Mutating an antibody Fv against ribosomal protein uL30

The starting design is an antibody Fv set against large ribosomal subunit protein uL30 from Acidobacteriota.

Target: MPRKAKSPEAKAKASKRPAKKVTTAKSAKAKPPAAGDTIRIQYYRSFIAAPRTHKEVVRSLGITKLNQIVERPNTPSMRGAVAKVPHLLRLVE

Starting design: VH: EVKLEESGGGLVQPGGSMKLSCVASRFSISNKRMNWVRQSPEKGLEWVAQINNIALGSATHYAESVKGRFTISRDDSKSSVYLQMNNLRAEDTGIYYCTGGNYENWGQGTLVTVSA VL: DIVMTQAAPSVPVTPGESVSISCRSSKSLNEYFPFDQLYWFLQRPGQSPQLLIYRASNRASGVPDRFSGSGSGTAFTLRISRVEAEDVGVYYCMQNLQSPRTFGAGTKLELK

Structure prediction before any mutation:
Amino acid sequence: MPRKAKSPEAKAKASKRPAKKVTTAKSAKAKPPAAGDTIRIQYYRSFIAAPRTHKEVVRSLGITKLNQIVERPNTPSMRGAVAKVPHLLRLVE
Amino acid sequence: EVKLEESGGGLVQPGGSMKLSCVASRFSISNKRMNWVRQSPEKGLEWVAQINNIALGSATHYAESVKGRFTISRDDSKSSVYLQMNNLRAEDTGIYYCTGGNYENWGQGTLVTVSA
Amino acid sequence: DIVMTQAAPSVPVTPGESVSISCRSSKSLNEYFPFDQLYWFLQRPGQSPQLLIYRASNRASGVPDRFSGSGSGTAFTLRISRVEAEDVGVYYCMQNLQSPRTFGAGTKLELK
Repeated sequence: MPRKAKSPEAKAKASKRPAKKVTTAKSAKAKPPAAGDTIRIQYYRSFIAAPRTHKEVVRSLGITKLNQIVERPNTPSMRGAVAKVPHLLRLVE
Repeated sequence: EVKLEESGGGLVQPGGSMKLSCVASRFSISNKRMNWVRQSPEKGLEWVAQINNIALGSATHYAESVKGRFTISRDDSKSSVYLQMNNLRAEDTGIYYCTGGNYENWGQGTLVTVSA
Repeated sequence: DIVMTQAAPSVPVTPGESVSISCRSSKSLNEYFPFDQLYWFLQRPGQSPQLLIYRASNRASGVPDRFSGSGSGTAFTLRISRVEAEDVGVYYCMQNLQSPRTFGAGTKLELK
């Protein structure tokens, strides 16, 4: 099936686009929601004095180092995570 | 399939103003950052401005060469992004492209010529 | 500003051959990120830029696997295997690490 959001252009090319494939192929889902629909979240302040639940939010994002930036889908749950701990996480450009 | 289409370019004298439009079809831009990038023979490809999505306050960022003269804006109900260009200079001449936040989709470009 | 340098302004190639295009940045493109923020574009004559590679090594949707990207930090390479006539155009690298986003001057791929 076709997907919904998407897609390429005439300018991108002339004759051949690897069509669809049938099988496949492509990662089913996606992995990179990278097509302009992501946010960048920085862990900018140590959580050492923070409540356990706030530390869990930071860890759930896969962040292991101070100042690390992760790129995540721009979804209500990701935005909610940042909003829950704005003293530890911030959105960056 | 996503399609971006720029319009509004043309010939303008130095010191003049012009507003470019970019309309997206077949997808919503409401959760996407959007950019303007221009191209000229002298400077090549040059990022001009970015506007973030509404959930992030529609924050704007500008290249230093256009700061204070250009304003990027968006109207998500019309799936549109705009670039208001004031006090235009000869070095602003070029083809202006609208592109998404991860630079995957580009419009065809609209030519802006600033010439006395 | 991060300066992106493509040392070769053009590269001649015979169809069927492989070619590599280099790009260097004045600053590491993985600062604070788990991956490099380096993008490659192709602009064919008369067309707008087309994204080929994002985050140094990931092919964009619809891009043939004869295009591949490699490198990290400040040095990056785009490799095109078995060049075809439709690959003619100008290749640009871009950093997406920080504002202002900046592009290399481009490398033109020409058929001999």

Numbering runs sequentially along each chain shown. Nothing here has been made or tested; structures and binding effects alike are predictions.

The light chain lies along the target strands carrying Arg40 and Ile69. The heavy chain reaches the target loop from Ala34 to Gly36, along with Asn74, Arg79, Leu91 and Glu93. Each variant is compared with the running best, and its mutation is kept only if it improves on it.

1. Heavy Asn102 lies against target Ala34 to Gly36 and hydrogen-bonds to the Ala34 backbone. Is mutating asparagine 102 to valine likely to harm binding? No, it is likely neutral. The pose shifts and valine only grazes Gly36, Thr38 and Glu71, so that bond seems dispensable.

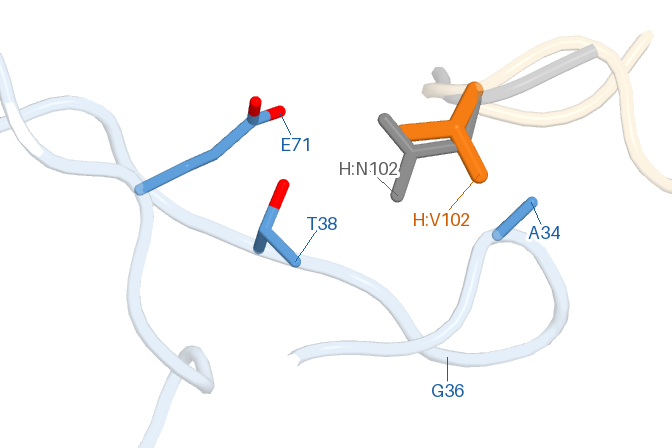
Heavy Asn102 to valine near target Ala34, Gly36, Thr38 and Glu71, with the old side chain gray, the new orange and the target blue. These views use one predicted model apiece and draw its polar contacts as dashes; the text goes by what most predictions agree on, which may be fewer bonds.

2. Heavy Glu104 brushes target Ala35. What is the expected outcome of glutamate 104 to valine? Probably unchanged binding. The pose moves, but valine makes the same faint contact, suggesting the charge contributes little.

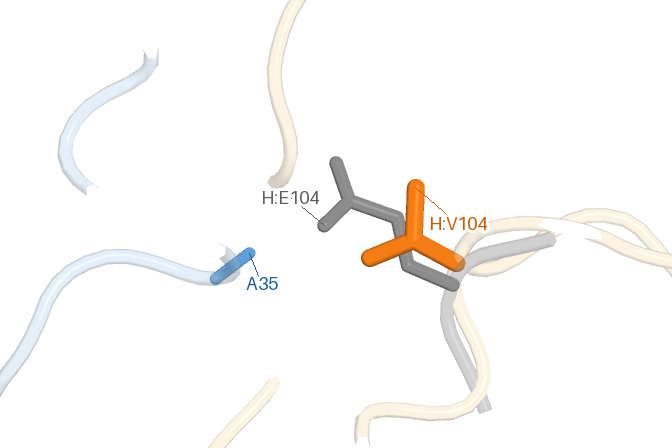
Heavy Glu104 to valine beside target Ala35.

3. Heavy Asn105 has no lasting contact with the target. What does asparagine 105 to lysine do to the interaction? Nothing notable is predicted. Lysine finds no partner either.

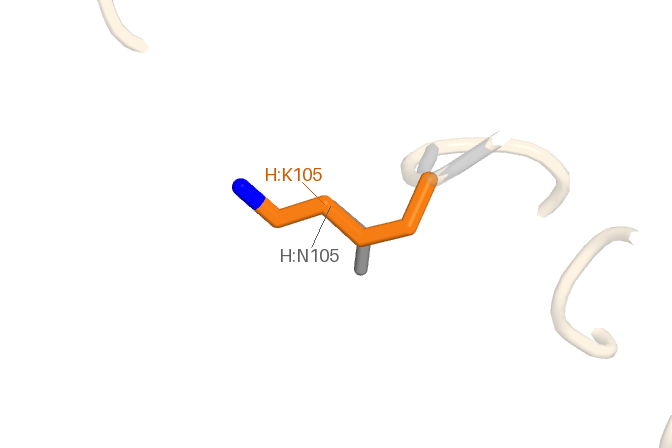
Heavy Asn105 to lysine, with no target residue close enough to show.

4. Light Asn96 hydrogen-bonds through its backbone to target Arg40. Is asparagine 96 to aspartate likely to hurt binding? Yes, it is likely harmful. No reliable pose emerges. An acid near arginine looks attractive, and the contacts leave the loss unexplained.

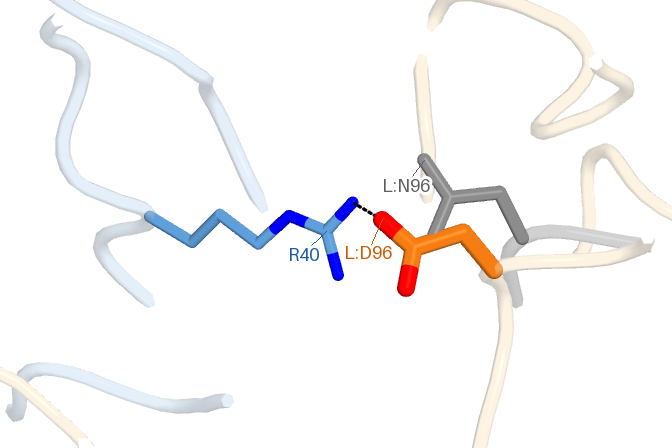
Light Asn96 to aspartate beside target Arg40.

5. Heavy Lys32 skims target Gly36 and Asp37. What outcome is expected from lysine 32 to histidine? Probably much the same binding. In a shifted pose histidine rests against Asp37, perhaps trading some charge attraction for packing.

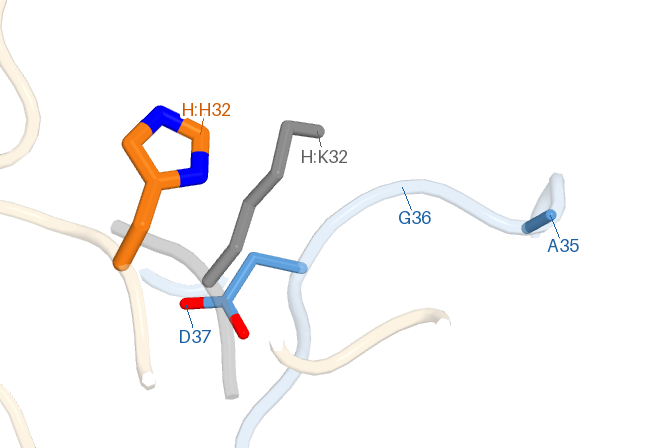
Heavy Lys32 to histidine near target Ala35, Gly36 and Asp37.

6. Heavy Leu56 sits against target Leu91. What does leucine 56 to tyrosine do to the interaction? It is predicted to tighten it greatly, and the variant becomes the running best. Tyrosine contacts Ile39, Leu91, Val92 and Glu93 and hydrogen-bonds to the backbones of Arg40 and Val92. The pose shifts, giving target Asp37 a salt bridge with heavy Arg33 and a hydrogen bond with heavy Asn53. The ring probably covers nonpolar surface while its hydroxyl reaches the backbone.

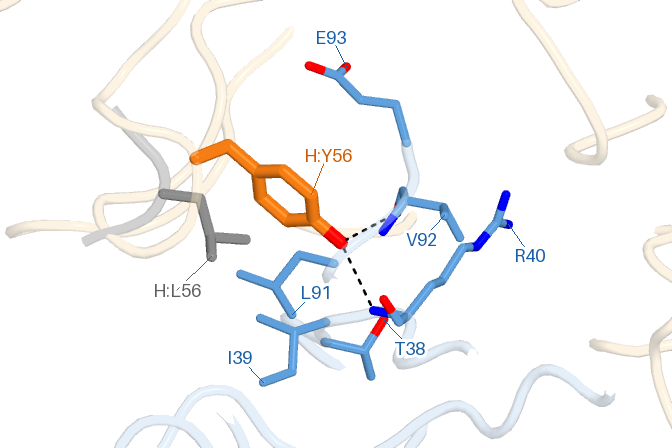
Heavy Leu56 to tyrosine among target Thr38, Ile39, Arg40, Leu91, Val92 and Glu93.

7. Heavy Gly101 just reaches target Asp37. Is glycine 101 to glutamate likely to harm binding? Yes, likely severely. The complex has no dependable pose. Glutamate may crowd a tight space and repel Asp37.

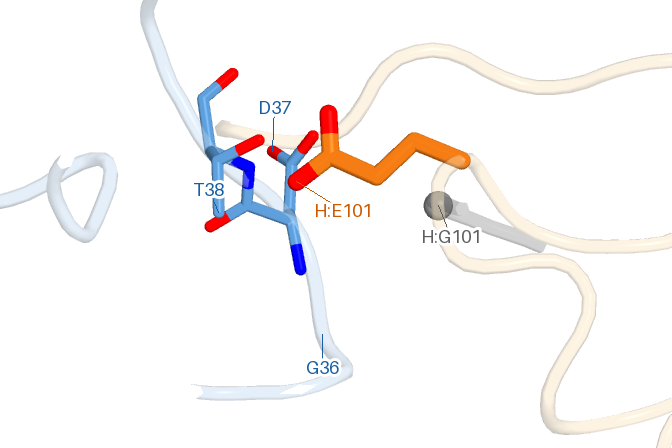
Heavy Gly101 to glutamate, overlaid on the earlier pose near target Gly36, Asp37 and Thr38.

8. Light Tyr32 rests on target Asn67 and Ile69, and its backbone hydrogen-bonds to that of Ile69. What is the expected outcome of tyrosine 32 to isoleucine? Probably much weaker binding. No convincing pose is found. Isoleucine branches close to the main chain, which may disturb the backbone pairing.

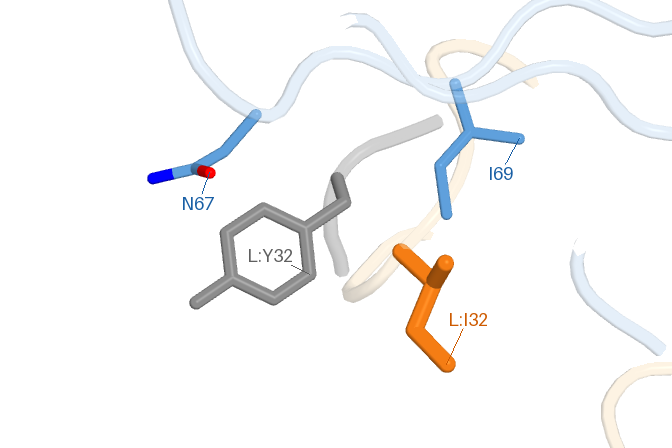
Light Tyr32 to isoleucine, overlaid on the earlier pose beside target Asn67 and Ile69.

9. Heavy Asn53 touches target Asn74 and hydrogen-bonds to Asp37 and the Thr38 backbone. What does asparagine 53 to tryptophan do to the interaction? It is predicted to loosen it greatly. Tryptophan contacts Ile39 instead, while heavy Tyr56 loses Ile39 and its bond to Arg40. Light Arg101 gains bonds to Glu93, but the bulky ring apparently disrupts a more valuable polar network.

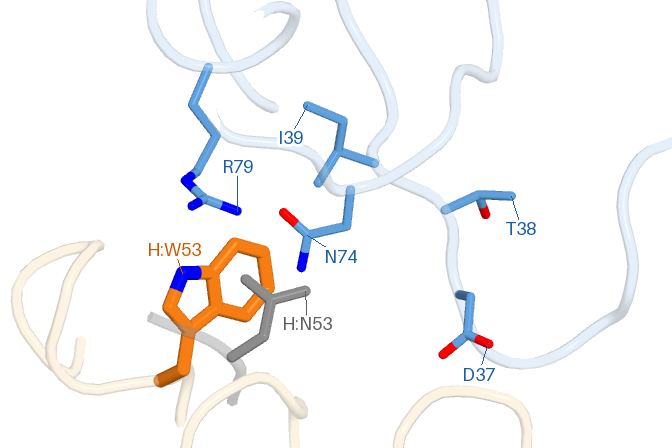
Heavy Asn53 to tryptophan near target Asp37, Thr38, Ile39, Asn74 and Arg79.

10. Light Pro34 grazes target Ile69. Is proline 34 to aspartate likely to hurt binding? No, it is likely beneficial, and this becomes the running best. Aspartate hydrogen-bonds to Gln68. The gain may come from that bond or from freeing the loop of proline's rigidity.

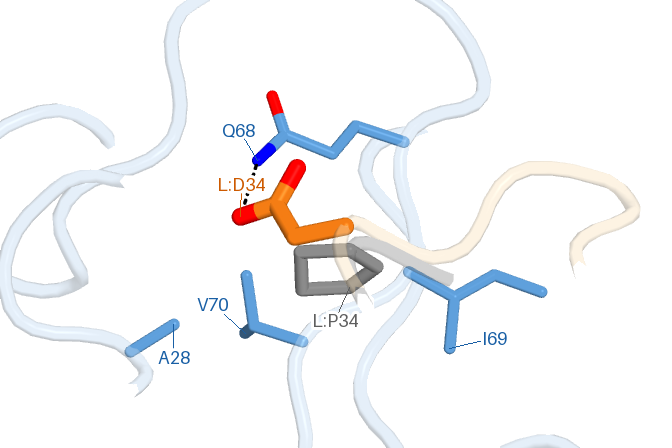
Light Pro34 to aspartate near target Gln68, Ile69 and Val70.

11. Heavy Ser58 makes no stable contact with the target. What outcome is expected from serine 58 to tyrosine? Probably improved binding, and the mutation is carried forward. Tyrosine also stays clear of the target, though the heavy Asn31 backbone gains a hydrogen bond to Asn74. Any effect seems indirect, and the contacts do not settle its cause.

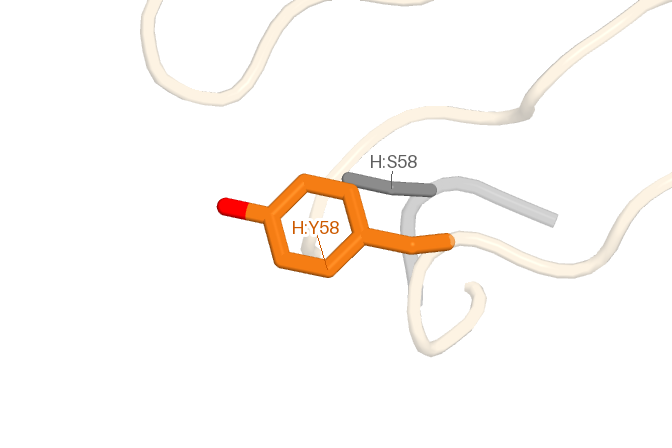
Heavy Ser58 to tyrosine, with no target residue close enough to show.

12. Light Ala60 has no regular partner on the target. What does alanine 60 to histidine do to the interaction? It is predicted to loosen it. Histidine brushes Ala35, heavy Asn53 loses Thr38 and Asn74, and heavy Arg33 comes near the like charge of Arg40. The added bulk may nudge the heavy chain out of place.

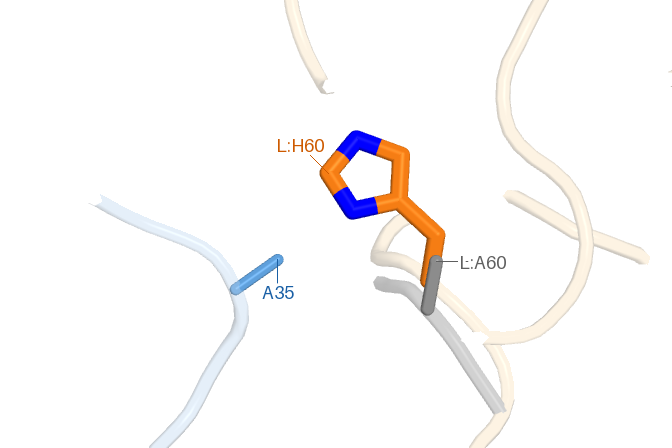
Light Ala60 to histidine beside target Ala35.

13. Light Tyr32 still lies on target Asn67 and pairs backbones with Ile69. Is tyrosine 32 to alanine likely to harm binding? No, it is likely neutral. Alanine loses Asn67 but keeps both the packing and the backbone bond with Ile69. The ring thus seems optional, and isoleucine's trouble was more plausibly its shape.

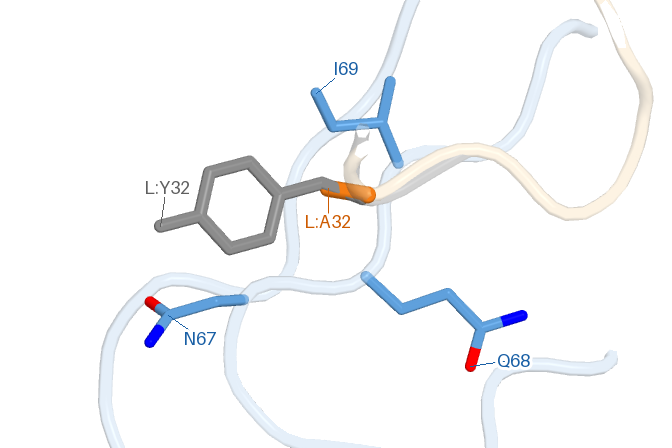
Light Tyr32 to alanine near target Asn67, Gln68 and Ile69.

14. Light Asn58 leans on target Pro32. What is the expected outcome of asparagine 58 to arginine? Probably unchanged binding. Arginine keeps the same contact, and proline offers its charge no partner.

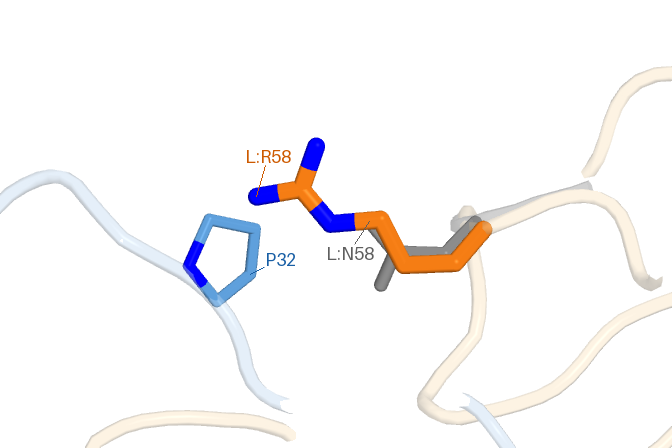
Light Asn58 to arginine beside target Pro32.

15. Heavy Arg33 forms a salt bridge and a backbone hydrogen bond with target Asp37, and also bonds to the Thr38 backbone. What does arginine 33 to tyrosine do to the interaction? It is predicted to loosen it sharply. Tyrosine holds no lasting contact, and heavy Asn53 loses its bonds to Asp37 and Thr38 too. Arginine's charge and reach probably anchor this whole cluster.

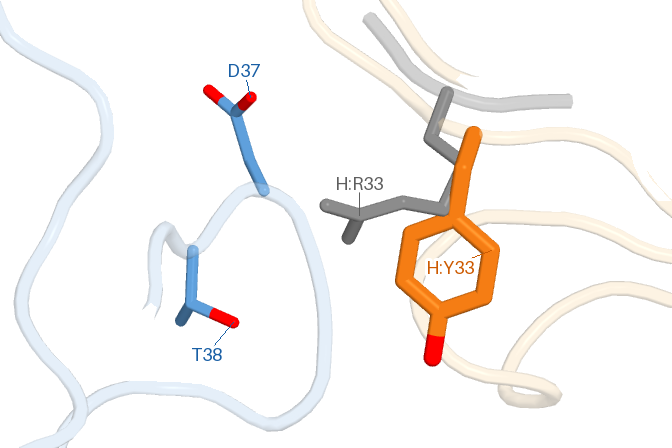
Heavy Arg33 to tyrosine near target Asp37 and Thr38.

16. In the running best, light Asp34 now only skims target Gln68, Ile69, Val70 and Arg72. Is aspartate 34 to serine likely to hurt binding? No, it is likely neutral. Serine hydrogen-bonds to Gln68, so a negative charge appears unnecessary.

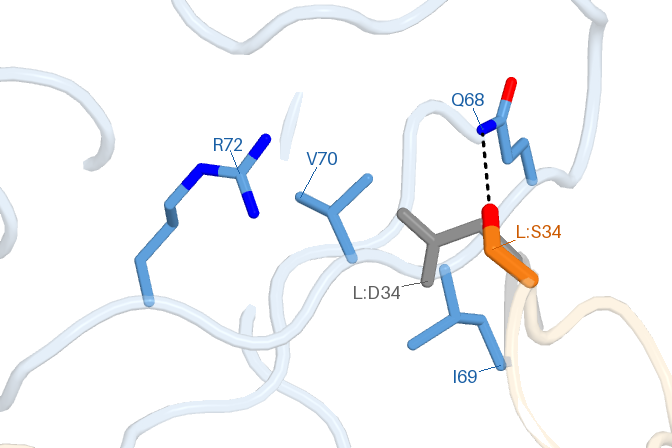
Light Asp34 to serine near target Gln68, Ile69, Val70 and Arg72.

17. Light Tyr54, in the framework, covers target Ala34 and Ala35 and hydrogen-bonds to the Pro33 backbone. What outcome is expected from tyrosine 54 to phenylalanine? Probably similar binding. The bond goes but the packing stays, suggesting the hydroxyl adds little.

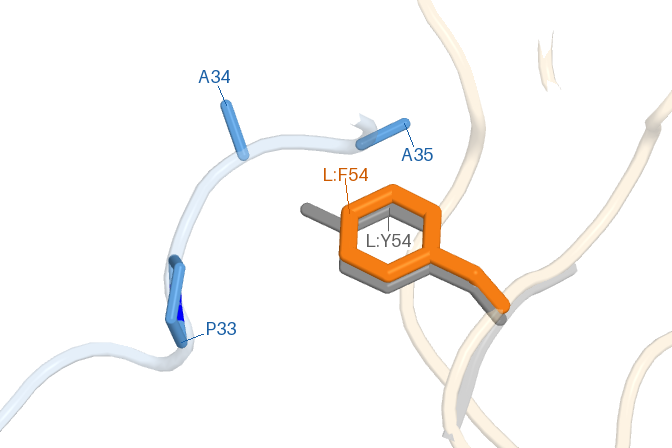
Light Tyr54 to phenylalanine beside target Pro33, Ala34 and Ala35.

18. Light Asp34 remains in faint contact around target Gln68. What does aspartate 34 to glutamate do to the interaction? It is predicted to hold as before. Glutamate grazes Gly62, Gln68 and Ile69, while contacts along the Pro33 to Thr38 stretch rearrange. With aspartate, serine and glutamate all comparable, the earlier gain may owe most to removing proline.

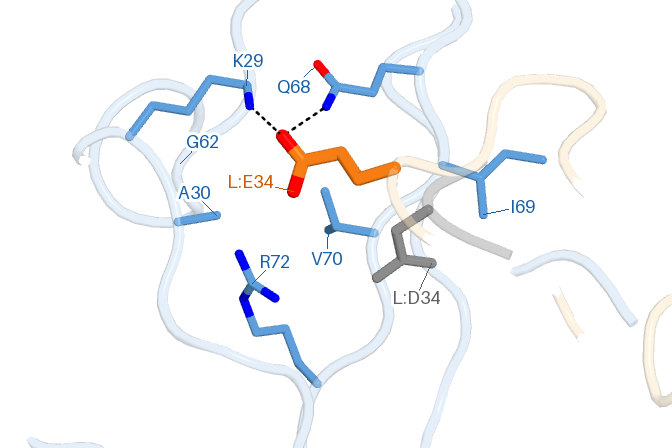
Light Asp34 to glutamate near target Gly62, Gln68, Ile69, Val70 and Arg72.

The best design overall carries heavy leucine 56 to tyrosine, heavy serine 58 to tyrosine and light proline 34 to aspartate. Its modelled interface is confident, and it is predicted to bind far better than the start.

Final design: VH: EVKLEESGGGLVQPGGSMKLSCVASRFSISNKRMNWVRQSPEKGLEWVAQINNIAYGYATHYAESVKGRFTISRDDSKSSVYLQMNNLRAEDTGIYYCTGGNYENWGQGTLVTVSA VL: DIVMTQAAPSVPVTPGESVSISCRSSKSLNEYFDFDQLYWFLQRPGQSPQLLIYRASNRASGVPDRFSGSGSGTAFTLRISRVEAEDVGVYYCMQNLQSPRTFGAGTKLELK

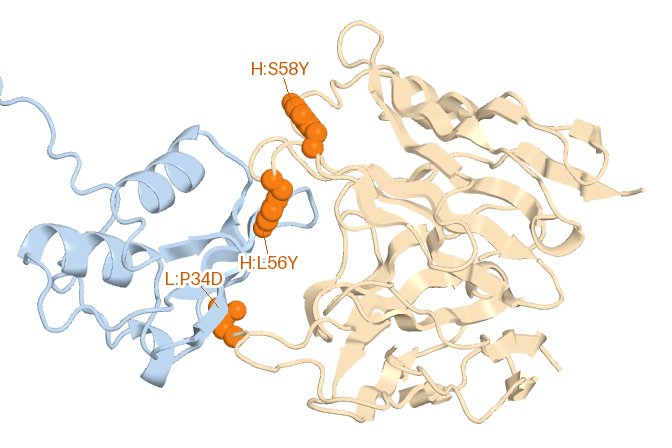
The final complex, with the target pale blue, the binder pale orange and the mutated side chains as orange spheres.

Against this target, the predictions favor a large aromatic side chain that can hydrogen-bond at heavy 56, reaching target Ile39, Leu91 and Val92. They also favor arginine at heavy 33 and a compact polar residue at heavy 53, together holding target Asp37 and Thr38. Light 32 pairs backbones with target Ile69 and accepts tyrosine or alanine. Light 34 does well with a polar residue in place of proline, either tyrosine or phenylalanine serves at light 54, and tyrosine helps at heavy 58 for unclear reasons.

The predictions disfavor tyrosine at heavy 33, tryptophan at heavy 53, isoleucine at light 32 and histidine at light 60. They also weigh against acids at heavy 101, beside target Asp37, and at light 96, despite the nearby target Arg40.